User: The target is the SET domain of the histone-lysine N-methyltransferase SETD7 from Halocynthia roretzi.

Target sequence: ELVYAAPSKIPNAGEGLYAKCDVDQDTVMAFYNGVRLKQDEVENRDWSQNSNTISLTDDIAIDVPEEYVSTDNYCASLGHKVNHSFDPNCRYDIYQHPRFGFIKCVRTIRGVSEGDELTVHYT

Starting minibinder: GFELVRRYLRRKGYSDRVVDLGQRVVREQNDEALEAFLVAVGEESEASASFEKKLTIMLFYADQGRDYLPNQ

Predicted complex (target, then binder):
Amino acid sequence: ELVYAAPSKIPNAGEGLYAKCDVDQDTVMAFYNGVRLKQDEVENRDWSQNSNTISLTDDIAIDVPEEYVSTDNYCASLGHKVNHSFDPNCRYDIYQHPRFGFIKCVRTIRGVSEGDELTVHYT
Amino acid sequence: GFELVRRYLRRKGYSDRVVDLGQRVVREQNDEALEAFLVAVGEESEASASFEKKLTIMLFYADQGRDYLPNQ
Repeated sequence: ELVYAAPSKIPNAGEGLYAKCDVDQDTVMAFYNGVRLKQDEVENRDWSQNSNTISLTDDIAIDVPEEYVSTDNYCASLGHKVNHSFDPNCRYDIYQHPRFGFIKCVRTIRGVSEGDELTVHYT
Repeated sequence: GFELVRRYLRRKGYSDRVVDLGQRVVREQNDEALEAFLVAVGEESEASASFEKKLTIMLFYADQGRDYLPNQ
């Protein structure tokens, strides 16, 4: 495993995800897996429910159930712990996982050093 | 867009300062604006860290024409 969760260096952003070692560009650092929901359901529910929901396709989203948000219960998929930056070092990307199937991942877009906080542009 | 986020922030009791800083994030789209917003939220709230993340996501969804997800 290439990452660990710890308090974010971003003010008041809670936990973030960090590199355990130096990695090159285009490295898959984490998986973003969860329960599939229809996009219409996500759009029609209270916004507070969507902090750990990500688009998979135009019609389908992936959501991390609240009971699995903690790393104690869902350590195999940490993609939901990555915070936003307008100058990120990672992107969300499509990934065909041999066990989880069609999911998203967090992939580096440049070299990253041990201890760097991983970030993506949420849009 | 931003009007839904404005009403949400006011319903949660945030000051006009927090609302203005959130609008600044949408307008300027840089980490300085975002950090100023998150600091202000933390000063007015005992909210958990996940609450600030939720607010950040809501700002982007409101700006992006109500997309709820980061990678649409």

Model: Every structure and binding outcome here is a prediction from a modelled interface, not a measurement.

User: What does A49V/F60L/R66V do to the binder?

Model: Binder Ala49 grazes target Asn12, Ala13 and Gly14, Phe60 rests on target His84, Phe86, Tyr122 and Thr123, and Arg66 has no lasting partner. The round brings a predicted gain and becomes the working design. The pose shifts: Val49 settles against target Ala13 and Gly14, Leu60 trades target Tyr122 for His121, and Val66 stays free. Helix 4 may sit better, though no swap is isolated.

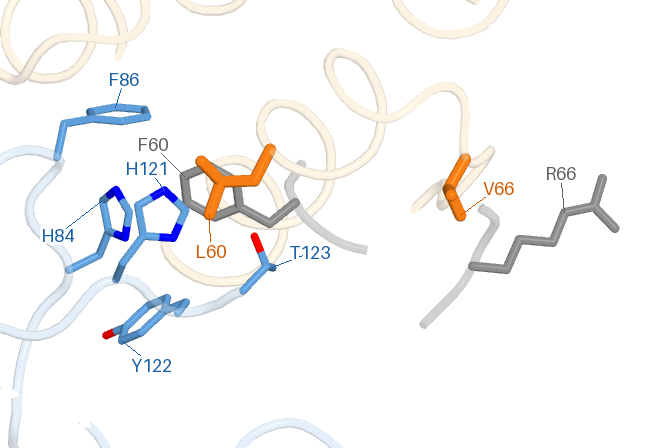
F60L and R66V with target His84, Phe86 and Tyr122, showing old side chains in gray, new ones in orange and target residues in blue. Each close-up shows one of several predicted models, with close polar atoms joined by dashes; only those that persist from model to model count as bonds in the text.

User: And N30T/Q64M?

Model: In the binder's loops, Asn30 brushes target Phe86 and Gln64 hydrogen-bonds to target Thr123. The modelled interaction gets weaker, so the pair is dropped. Thr30 keeps the light touch, while Met64 meets Thr123 without the bond. These contacts leave the cause uncertain.

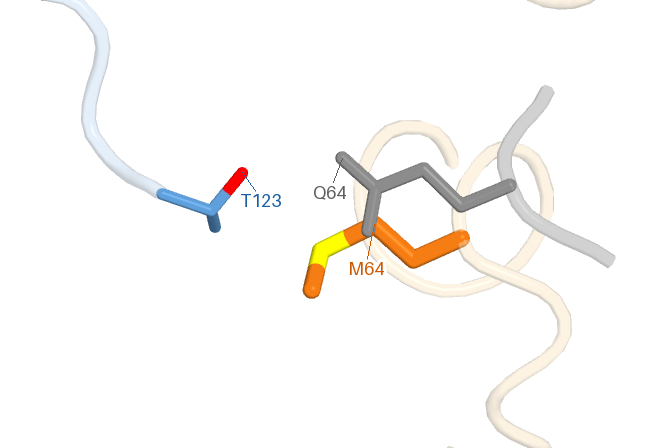
Q64M beside target Thr123.

User: What about V49A alone?

Model: Binder Val49 lies against target Ala13 and Gly14. The prediction is essentially unchanged, and valine stays. Alanine still reaches Ala13, which suggests that the first round's gain owes more to its other swaps.

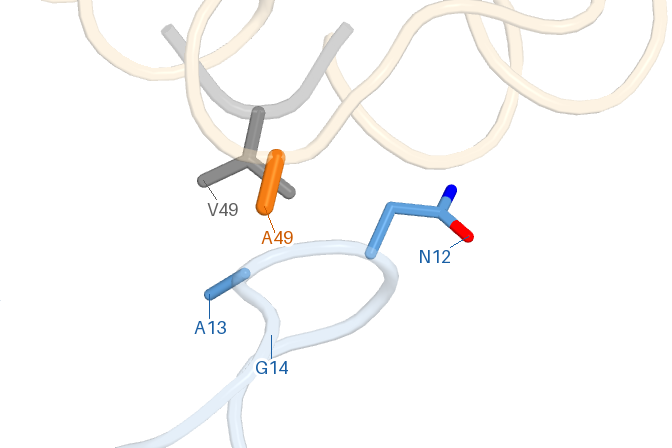
V49A near target Asn12, Ala13 and Gly14.

User: How does K53E/K54A/L60Y fare?

Model: Along binder helix 4, Lys53 hydrogen-bonds to target Asn52 and Lys54 to target Ser51, while Leu60 nestles among target His84, Phe86, His121 and Thr123. The calculation strongly disfavors the set, which is discarded. No reliable pose emerges. Charge reversal at 53 or crowding at 60 could be responsible.

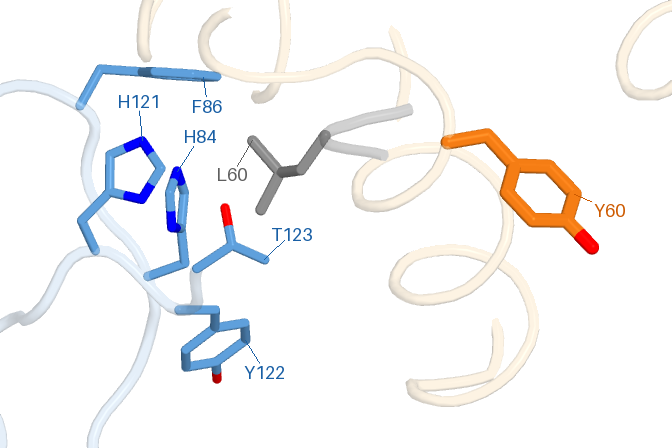
L60Y overlaid on the earlier pose, with target His84, Phe86 and His121.

User: What happens with N30D/V39T/I57R?

Model: Binder Asn30 skims target Phe86, Val39 skims target Pro11 and Asn12, and Ile57 leans on target Tyr122. A large predicted loss leaves the working design as it is. The variant cannot be placed with confidence, perhaps because a long, charged arginine suits isoleucine's nonpolar contact poorly.

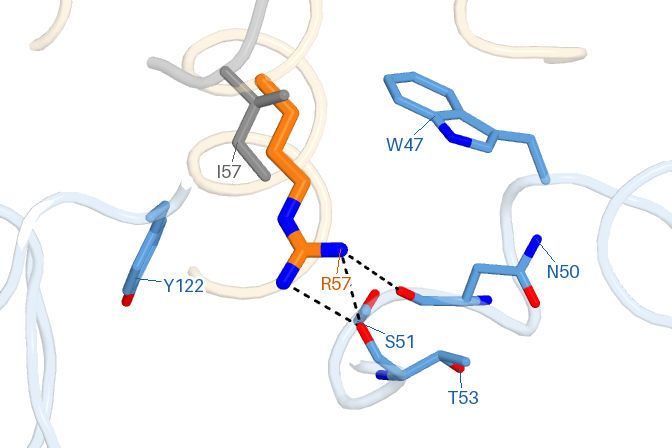
I57R with target Trp47, Thr53 and Tyr122.

User: And K54N?

Model: Binder Lys54 touches and hydrogen-bonds to target Ser51. The modelled interaction gets much stronger, and the swap is kept. Asn54 contacts target Trp47 and Ser51 and bonds to the Trp47 backbone. Binder Tyr8 also reaches Trp47, and binder Lys53 bonds to the Ser51 backbone. A shorter, uncharged side chain probably lets this patch close up.

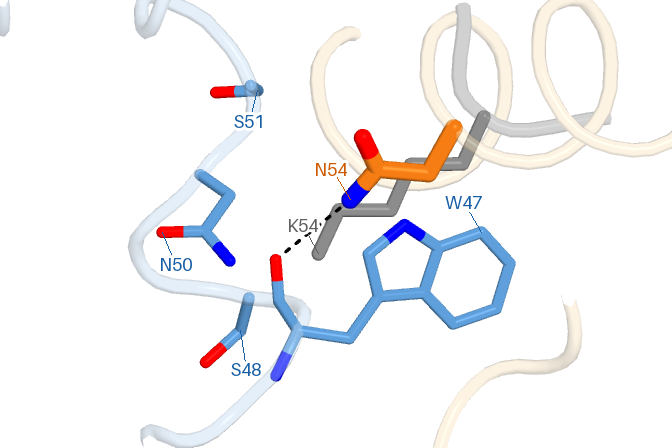
K54N beside target Trp47, Ser48 and Ser51.

User: What does V25I/N54D/M58F give?

Model: Binder Val25, in helix 2, meets target Phe86, while Asn54 and Met58 share target Trp47. This is computed to be highly unfavorable and is set aside. With no dependable pose, I can only suggest that aspartate's charge or extra bulk at 58 disturbs the Trp47 patch.

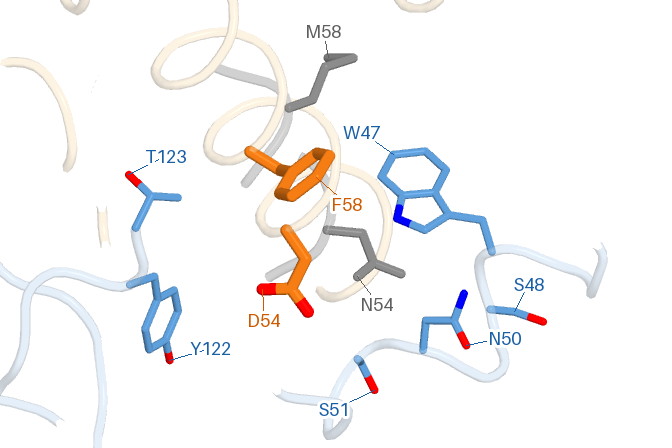
N54D and M58F overlaid on the earlier pose, with target Trp47 and Ser51.

User: How about L38Y/P70L?

Model: The backbone of binder Leu38 bonds to target Asn12, and Pro70 in the tail rests on target Trp47. The result is a predicted loss, so neither is kept. Tyr38 retains the bond and adds target Ile10 and Ala13, but Leu70 disengages and binder Tyr8 also leaves Trp47. Uncovering that ring may outweigh the new packing.

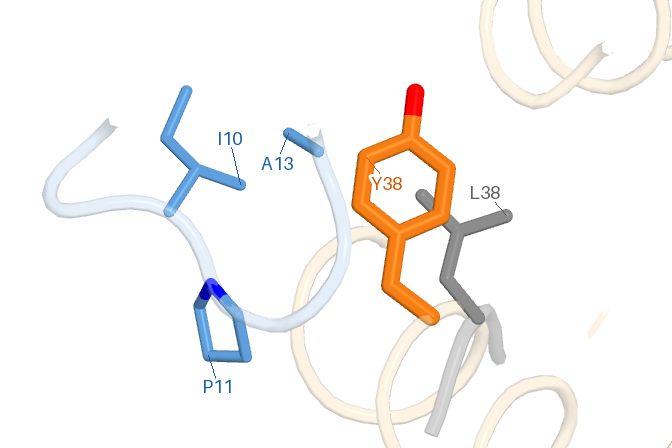
L38Y near target Ile10, Pro11 and Ala13.

User: What comes of E35D/A47V/V49A?

Model: Binder Glu35 touches target Pro11, Ala47 has no stable contact, and Val49 meets target Ala13 and Gly14. The round is favored by the calculation and carried forward. Asp35 stays on Pro11, Ala49 loosens, and Val47 reaches target Asn12 from its loop. That added packing may help, even as binder Asn54 loses its bond to target Trp47.

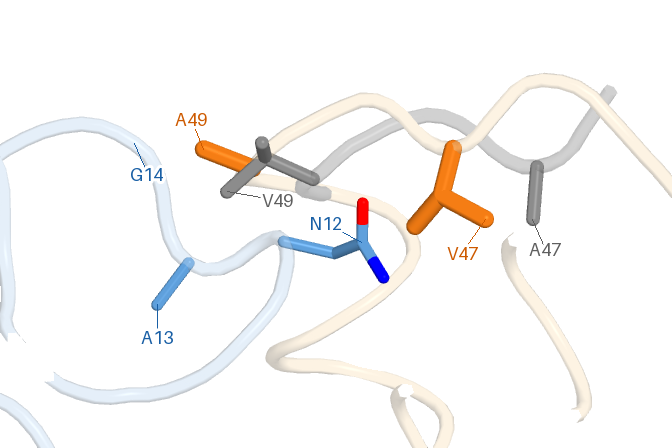
V49A and A47V with target Asn12, Ala13 and Gly14.

User: And L34M/E52P/Q64I?

Model: Binder Leu34 sits on target Phe86, Glu52 lies along target Asn12 and Ala13, and Gln64 bonds to target Thr123. The modelled interaction weakens, and the working design stands. Met34 holds its contact, Pro52 loses Ala13, and Ile64 has no steady partner. Proline, lacking a backbone NH, may also strain helix 4.

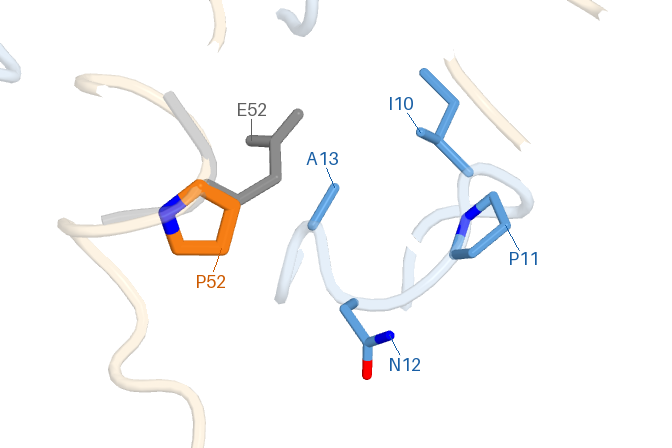
E52P beside target Asn12 and Ala13.

User: What about D35N/V47E/Q64F?

Model: Binder Asp35, Val47 and Gln64 contact target Pro11, Asn12 and Thr123, respectively. The calculation finds little difference, and the swaps are not adopted. Asn35 keeps Pro11, while Glu47 and Phe64 lose touch. In the shifted pose, binder Lys53 and Asn54 bond to target Ser51, possibly compensating.

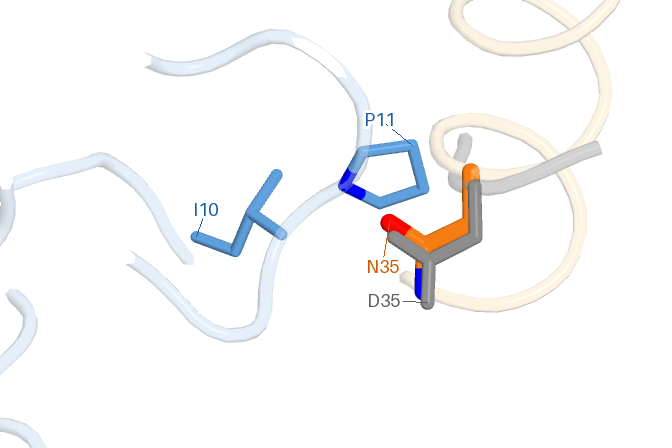
D35N with target Ile10 and Pro11.

User: How does D31V/P70I do?

Model: Binder Asp31, in helix 3, hydrogen-bonds to target Ser85 and the Phe86 backbone, and Pro70 covers target Trp47. The predicted loss is large, and the pair is dropped. No trustworthy pose shows why. Beta-branched valine may suit the helix poorly, or the tail may need proline's rigidity.

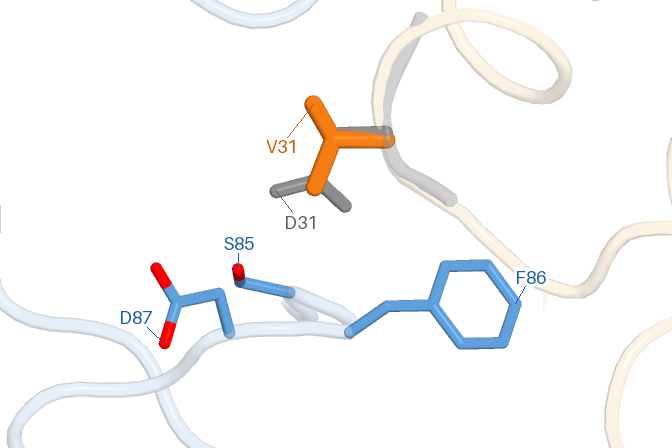
D31V overlaid on the earlier pose, with target Ser85, Phe86 and Asp87.

User: And A49F/S50T/K53S?

Model: Binder Ala49 grazes target Asn12 through Gly14, and Ser50 bonds to target Ser51. Binder Lys53 lies against target Ser51 and Tyr122, bonding to Asn52 and the His80 backbone. The set is strongly disfavored by the calculation and left behind. Its placement is uncertain, but serine is probably too short to replace lysine's bonds.

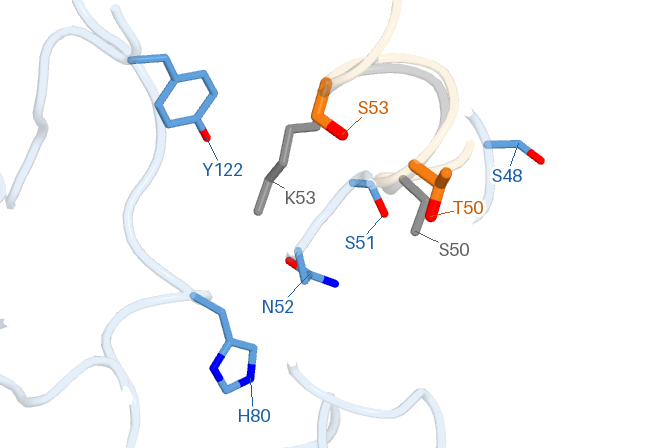
K53S and S50T overlaid on the earlier pose, with target Ser51, Asn52 and His80.

User: What does D35F/K53Y do?

Model: Binder Asp35 touches target Pro11, and Lys53 bridges target Asn52 and His80. The modelled interaction gets far weaker, so both original residues stay. There is no convincing pose. Tyrosine lacks lysine's flexible, charged tip, a plausible cause, although Phe35 could contribute.

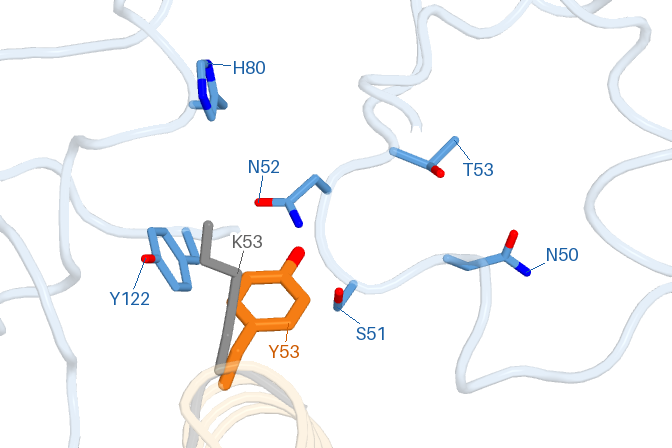
K53Y among target Asn52, His80 and Tyr122.

User: How about D31L/E52V/Q64K?

Model: Binder Asp31 bonds to target Ser85 and Phe86, Glu52 meets target Asn12 and Ala13, and Gln64 bonds to target Thr123. Predicted binding stays about level, and the working design is retained. Leu31 moves to target Asp87, Val52 keeps the same partners, and Lys64 rests on Thr123. New contacts from binder Met58 and Leu69 to target Trp47 may offset the missing bonds.

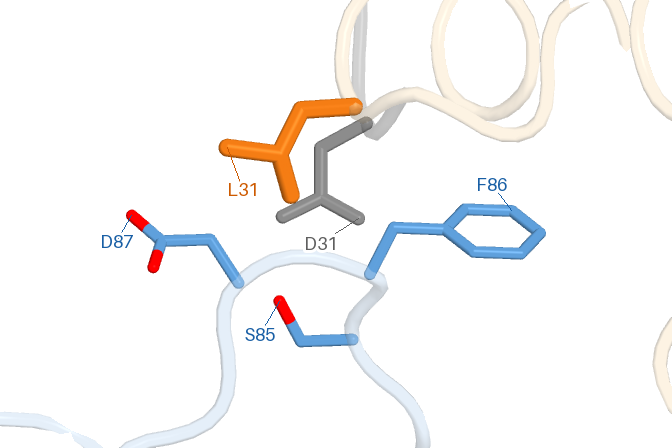
D31L near target Ser85, Phe86 and Asp87.

User: And E52H/N54F?

Model: Binder Glu52 lies on target Asn12 and Ala13, and Asn54 on target Trp47 and Ser51. The pair is computed to be favorable and is kept. His52 touches Ala13, Phe54 presses against target Trp47 and Ser48, and binder Ser50 gains bonds to target Ser51 and Glu66, while binder Gln64 loses its bond. Aromatic packing on tryptophan is a plausible reason, but neither swap is tested alone.

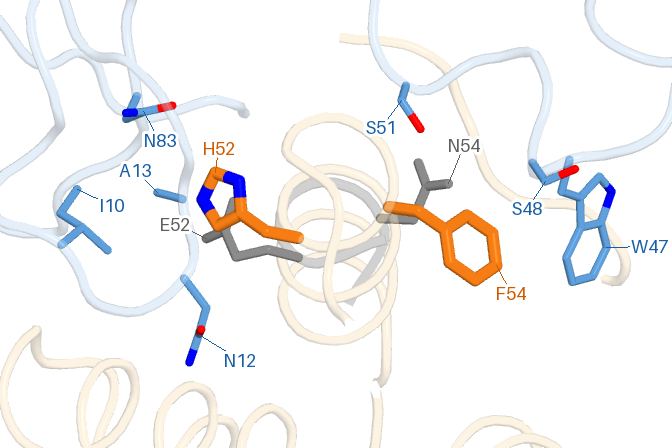
E52H and N54F with target Ala13, Trp47 and Ser48.

User: Which design comes out best overall?

Model: That working design, a large predicted gain over the start: GFELVRRYLRRKGYSDRVVDLGQRVVREQNDEALDAFLVAVGEESEVSASFHKFLTIMLLYADQGVDYLPNQ

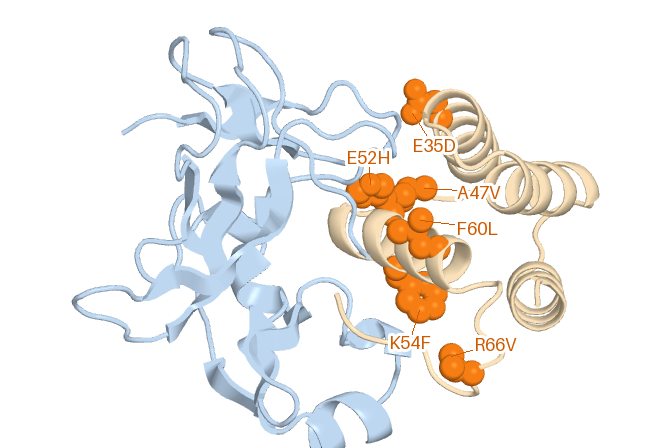
The whole final complex, with the target pale blue, the binder pale orange and side chains that differ from the start as orange spheres.

User: What does this target want from a binder?

Model: The predictions favor an interface centered on binder helix 4. The clearest preference is at position 54, for an uncharged side chain that reaches target Trp47, either asparagine or phenylalanine. Combined swaps also suggest keeping binder Lys53 for target Asn52 and His80, and aliphatic side chains at 57 and 60 against target Tyr122 and His84.

Around that core, binder Val25, Leu34 and Asp31 gather at target Phe86, binder Leu38, Val39 and Val47 cover target Pro11 and Asn12, and binder Asn71 and Gln72 anchor the tail with hydrogen bonds. The bond from binder position 64 appears dispensable.

The calculation disfavors variants that replace binder Lys53 or Pro70, put proline in helix 4, or carry Asp54, Arg57 or Tyr60. Each of those comes with other swaps, so individual blame remains an inference.